# A minibinder on the surface of a midge globin

The starting design was a helical minibinder of 65 residues, set against a globin domain-containing protein from Chironomini midges.

Target sequence: MVKTPPFKELTEEQAKLVQTDWDYIKTQANEILYNFFEKFPGNQKQFKAFIGKDLDDIKDTPEFADHAEKIATLFGQVIENLAKDSTKIKELINDMGLRHKDRGISKFAFLEFREAFMDFLRFNVGGSLDGMQAWTDALDSIYHVIFNNLDGTPVH

Starting binder sequence: MSRSRRIRRILFPIITRGPRKNMRKIEEAFEAEGLGEEFAKYADELRELDASEALELISEILDRV

Co-folded model of the target and the binder:
């Protein structure tokens, strides 16, 4: 059974740390997605456009960039609302959950993405303790909403 | 952008794609930022590490400089 901590609002100070780091890394969406598929290759098979293809052959394609940008856009919208509008965050994630539920994407795939993202983040940002804690708190809350959607109990 | 962030951005794909086979590229990235002596201290250890271990060690090195 996969569990997440309950949803917790970030402080304004925590939100600013996350937002500053995100502003730096948001232009690296392709590398974030590449690292995810490289670290956890089973997830590449979940995408019809990418299934059966060499990761290095697809990484520079418009389809790959489009998917990476969709992830970054959603992340950016959520991050924008940290410590500001938790209702908007829940709405964004609930909408994403509806789009993914019919595809059968598992909690494990989301956990694998979180692990790959944190590896990327720690290395590329350089981890202050307060910054990494802020990211952990943000992701815990985001993942709480995601997993409730997958369980059929959306958070409002 | 800080020296640490410049080098990290370059190194991430190099390390994740295989640190042992890319040791020369890692060395070149350190040298480009004036950190050749720092790289030399850890080169032998880096040769023994997988990608995850190398990311961790290199992050620790860069945190100190």

All structures and binding effects described here were predicted by computation, and none was measured.

The binder's first helix supplied most of the interface. Its R5 and R17 formed salt bridges with target D21 and E31, respectively, and F12 lay between them against the target surface. Binder R8, L11, F12 and I15 gathered around target F123, joined by L55, I58 and S59 from the fourth helix.

## 1. R to E at position 8

Binder R8 rested against target F123 and N124 and hydrogen-bonded to the F123 backbone. With glutamate there, the predicted complex was far looser than with the starting design.

The candidate could not be placed reliably on the target. Glutamate reverses the charge and cannot donate that hydrogen bond, either of which might have mattered.

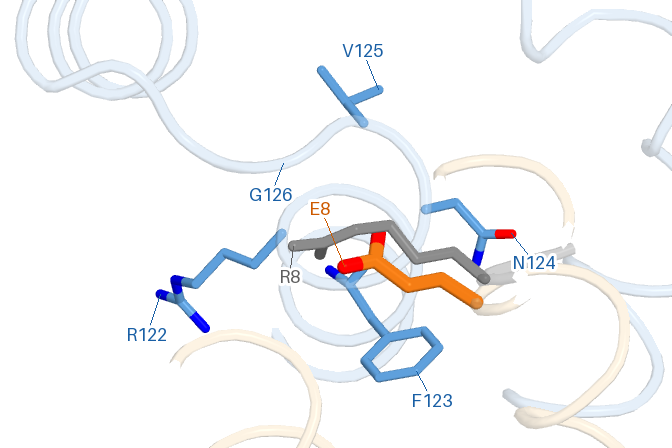
R8E laid onto the earlier pose near target F123 and N124, with the old side chain gray, the new one orange and target residues blue. Throughout, dashed lines are the polar contacts of just the one model drawn; the text goes by what most predictions agree on, which may be fewer bonds.

## 2. L to A at position 11

Binder L11 lay against target F123. In the alanine variant, predicted binding was weaker than in the running best.

A11 only grazed the ring, and binder I15 and S59 lost contact with it. The smaller side chain probably left the nonpolar enclosure incomplete.

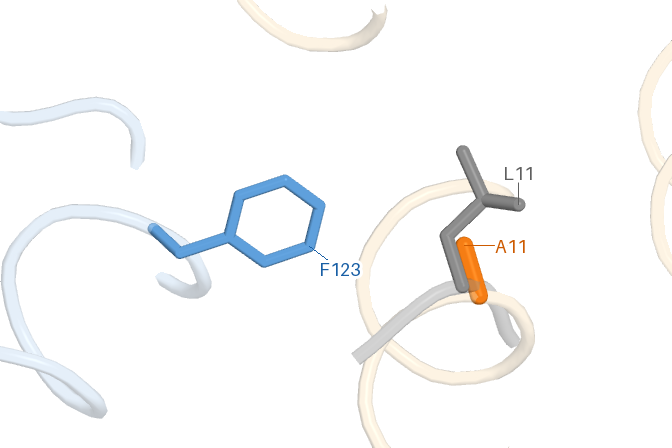
L11A beside target F123.

## 3. M to V at position 1

M1, in the binder's terminal loop, leaned on target Y24. The computed effect of valine on binding was about neutral, and the starting design remained the running best.

V1 kept the contact, suggesting that a shorter nonpolar group sufficed.

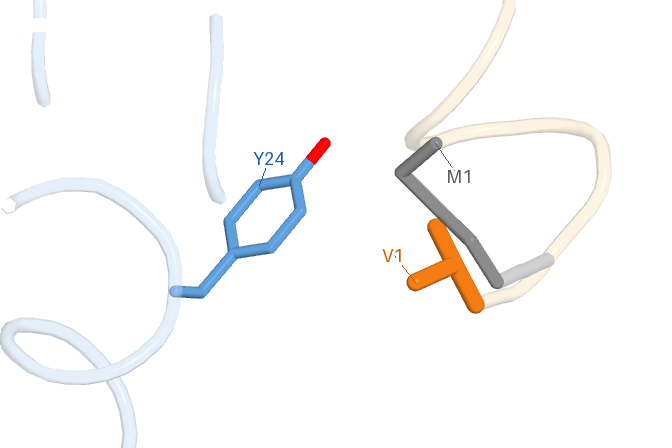
M1V beside target Y24.

## 4. F to Y at position 12 and K to E at position 25

Binder F12 touched target E31, N35, F120 and F123, while K25, in the second helix, had no lasting target contact. The complex bearing both mutations was predicted to be much looser than with the running best.

Y12 kept those neighbors, reached target N124 and hydrogen-bonded to N35; binder E25 stayed unengaged. Binder R17 gained contact with target K59, while I15 left target F123. Burying a hydroxyl or reversing a charge could have been costly, but the two effects were not separated.

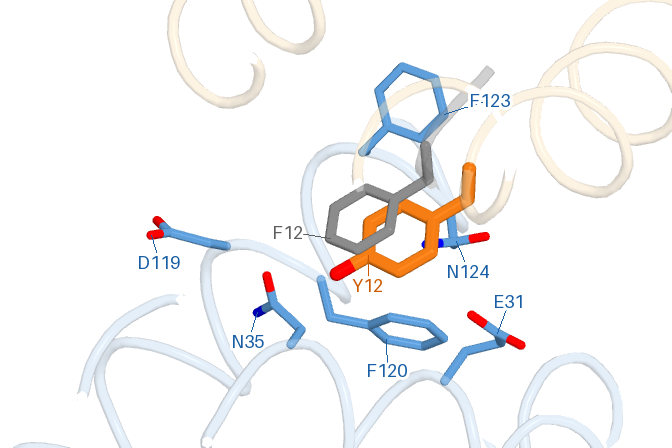
F12Y among target E31, N35, F120, F123 and N124.

## 5. R to Y at position 9 and F to W at position 12

Binder R9 hydrogen-bonded to target T27 and touched Q28, while F12 occupied the patch beside target F120 and F123. The modelled effect of the paired mutations on binding was negative.

Y9 retained target Q28 but lost the hydrogen bond. W12 added target D119, and binder S59 left target F123. This candidate alone could not show which mutation was responsible.

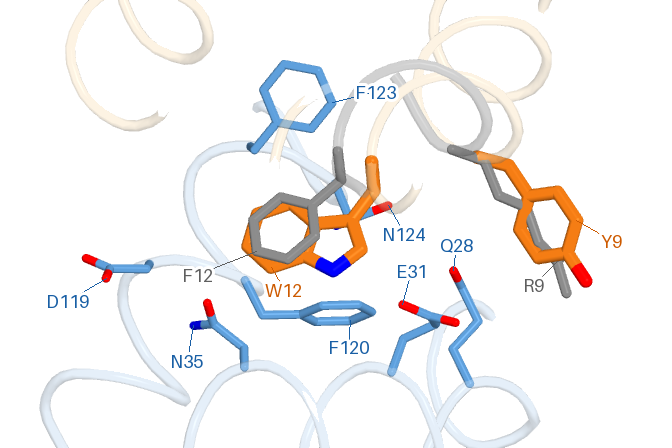
R9Y and F12W with target Q28, E31, D119, F120 and F123.

## 6. M to V at position 1 and F to W at position 12

Binder M1 touched target Y24, and F12 spanned target E31, N35, F120 and F123. In the double variant, predicted binding was stronger than in the running best, and both mutations were carried forward.

V1 stayed on target Y24, while W12 added target D119 and a hydrogen bond to E31. Binder R5 reached target V125 and R9 hydrogen-bonded to target Q28, although I15 and S59 left target F123. Since valine alone had been neutral, the broader indole ring probably supplied the gain.

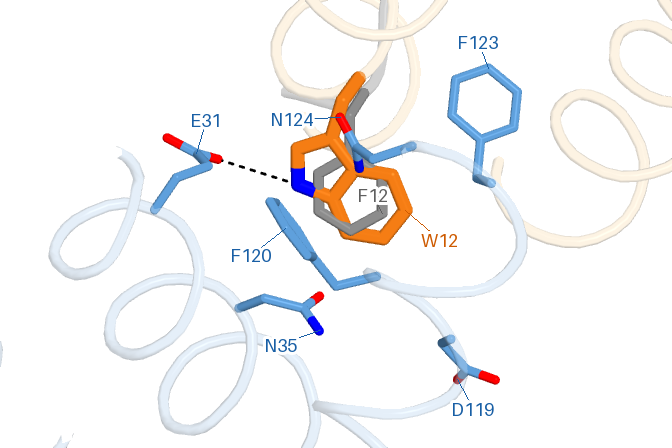
F12W among target E31, N35, D119, F120 and F123.

## 7. R to Y at position 9

Binder R9 now hydrogen-bonded to T27 and Q28 in a target loop. With tyrosine in its place, the modelled complex was looser than with the running best.

Y9 touched target Y24 and Q28 and hydrogen-bonded to T27 and, through backbone, to Q28. These contacts did not readily explain the decline; arginine's charge or flexibility may have mattered.

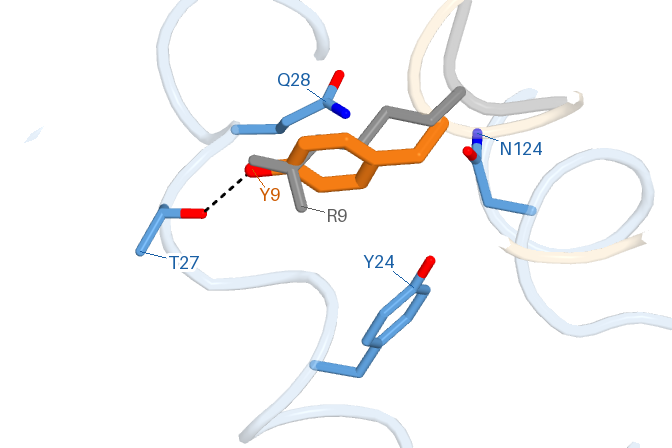
R9Y near target Y24, T27 and Q28.

## 8. V to T at position 1

Binder V1 rested on target Y24. The predicted effect of threonine on binding was negative.

T1 made no persistent contact, and binder R9 lost its hydrogen bond to target Q28. Threonine resembles valine in shape, so its polar hydroxyl was the likely liability where both methionine and valine had served.

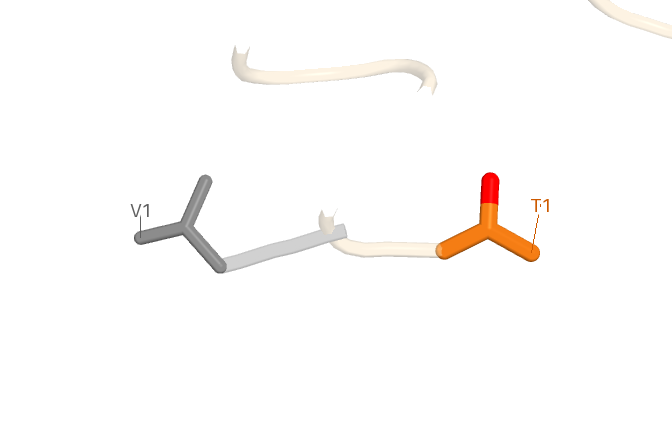
V1T, with the old binder laid onto the new pose and no target residue near enough to draw.

## 9. R to I at position 17

Binder R17 formed a salt bridge with target E31 and lay against Y34. In the isoleucine variant, computed binding was far weaker than in the running best.

No dependable arrangement of the complex emerged. A short, branched hydrocarbon cannot pair with glutamate, so an anchor had probably been removed.

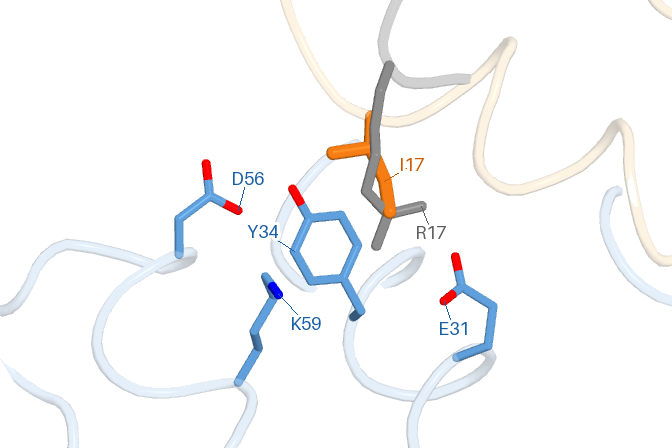
R17I laid onto the earlier pose near target E31 and Y34.

## 10. A to K at position 51

A51, in the binder's fourth helix, had no regular partner on the target. The complex bearing lysine was predicted to be tighter, and this candidate became the running best.

K51 formed a salt bridge with target E38 and a hydrogen bond to N35. Binder R9 also gained a hydrogen bond to the target Y24 backbone, and I15 returned to target F123. Lysine apparently extended the interface to polar groups beyond alanine's reach.

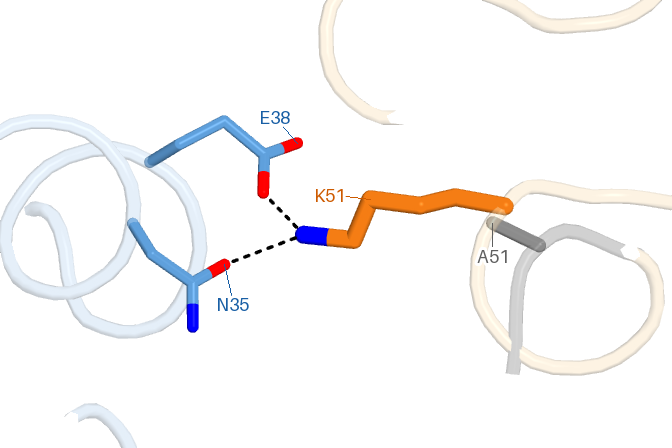
A51K with target N35 and E38.

## 11. R to K at position 5 and L to F at position 11

Binder R5 paired with target D21 and both touched and hydrogen-bonded to Y24 and V125; L11 lay on target F123. The modelled effect of the two mutations on binding was strongly negative.

K5 kept only its packing against target V125, and F11 found no stable contact. Binder R9 lost its hydrogen bond to target Q28, and I15 left target F123. The loss of arginine's network, a poorly fitting ring, or both could have been responsible.

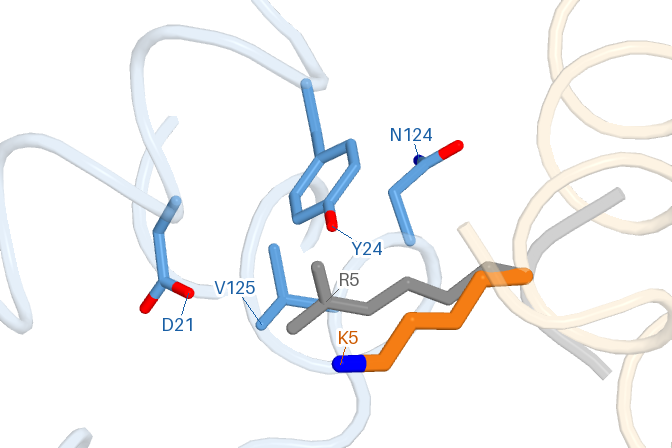
R5K near target D21, Y24 and V125.

## 12. K to R at position 51

Binder K51 engaged target N35 and E38. In the arginine variant, predicted binding was weaker than in the running best.

R51 merely brushed target E38, and binder R9 lost its hydrogen bond to the target Y24 backbone. Since charge was conserved, lysine's compact amino group probably fitted the site better.

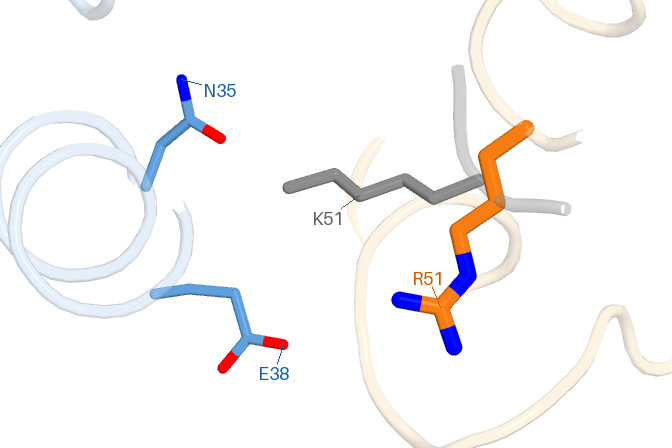
K51R with target N35 and E38.

## 13. R to F at position 9

Binder R9 hydrogen-bonded to target T27, Q28 and the Y24 backbone. With phenylalanine, the computed complex was looser than with the running best.

F9 lay against target Y24, I25, Q28 and N124 without hydrogen bonding. Binder R8 regained target N124, while R5 lost its hydrogen bond to the target V125 backbone. Added packing seemingly could not replace arginine's polar interactions.

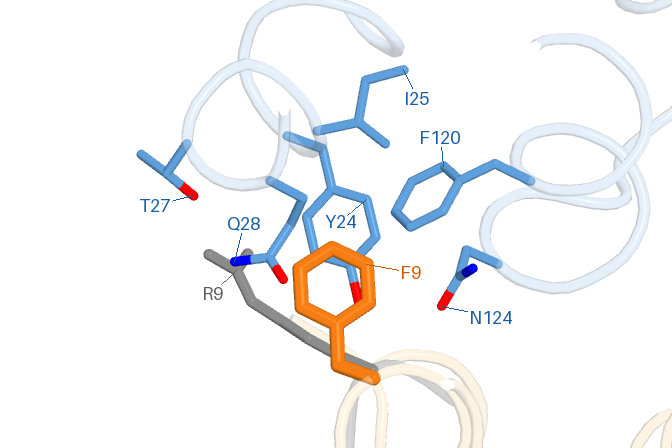
R9F among target Y24, I25, T27, Q28 and N124.

## 14. R to N at position 17

Binder R17 still paired with target E31 and touched Y34. The predicted effect of asparagine on binding was negative.

N17 kept target Y34 but exchanged the salt bridge for a hydrogen bond. Binder R9 and K51 lost hydrogen bonds to target Q28 and N35, respectively, and I15 left target F123. A neutral polar group appeared to replace arginine only in part.

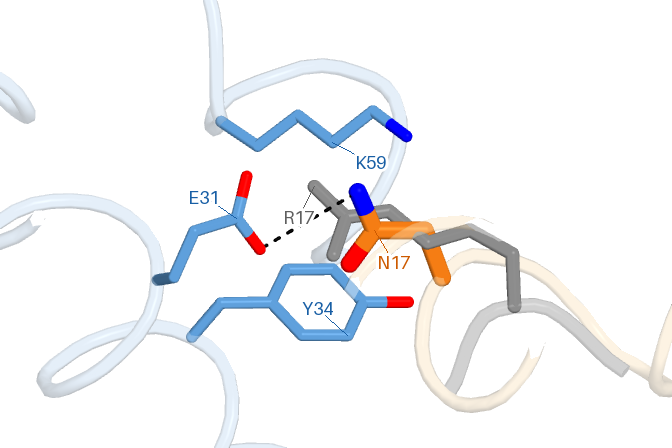
R17N near target E31, Y34 and K59.

## 15. R to K at position 8

Binder R8 lay on target F123 and hydrogen-bonded to its backbone. In the lysine variant, modelled binding was stronger than in the running best, and the mutation was retained.

K8 kept the packing without the hydrogen bond, and binder L11 lost contact with target F123. The contacts did not explain the gain, but suggested that the hydrogen bond was dispensable.

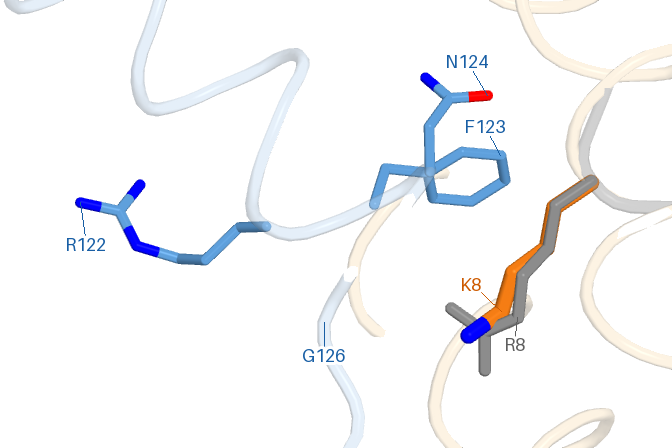
R8K near target R122, F123 and N124.

## 16. K to L at position 8

Binder K8 rested against target F123. The complex bearing leucine was predicted to be far looser than with the running best.

Its placement on the target was uncertain. Together with the glutamate result, this suggested a need for a long, positively charged side chain, although no salt bridge had been seen here.

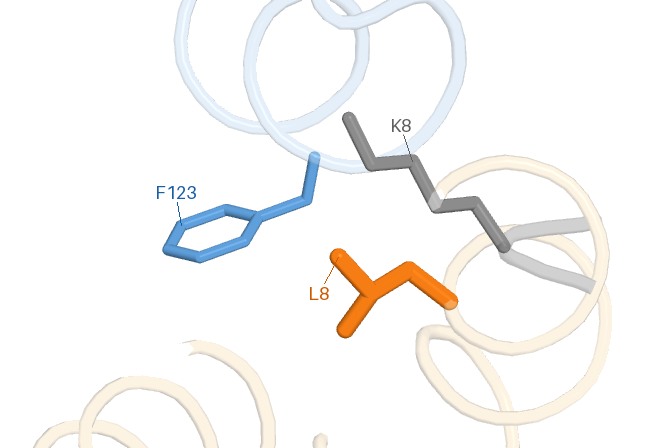
K8L beside target F123.

## The final design

Candidate 15 was the best overall, with predicted binding far stronger than at the start. It carried the new residues V1, K8, W12 and K51, and its interface was modelled with confidence.

Final binder sequence: VSRSRRIKRILWPIITRGPRKNMRKIEEAFEAEGLGEEFAKYADELRELDKSEALELISEILDRV

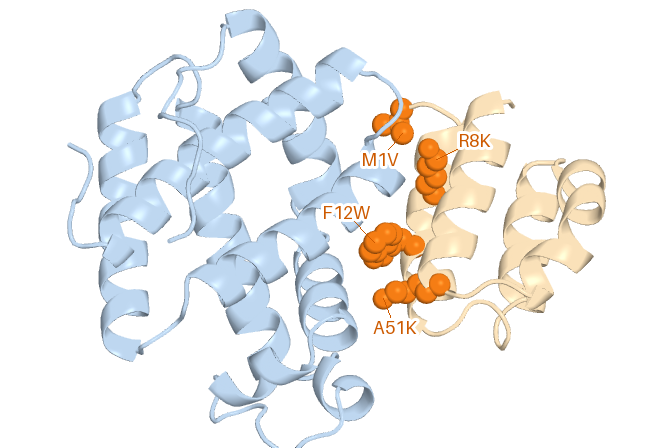
The final complex, with the target pale blue, the binder pale orange and side chains differing from the start as orange spheres.

## What the target asked of a binder

The predictions favored a nonpolar center bordered by positive side chains. Tryptophan at binder position 12 covered the patch around target F120 and F123, while binder K8, I15, L55, I58 and S59 surrounded F123. Valine or methionine at position 1 suited target Y24.

Around that center, the favored design held R5 against target D21, R9 against the target T27–Q28 loop, R17 against target E31, and K51 against target N35 and E38. Charge alone was insufficient, since lysine outperformed arginine at positions 8 and 51.

The predictions argued against glutamate or leucine at binder position 8, aromatic rings at 9, neutral residues at 17, alanine at 11 and threonine at 1. Binder K5 with F11, and Y12 with E25, were disfavored as pairs, with their individual effects unresolved.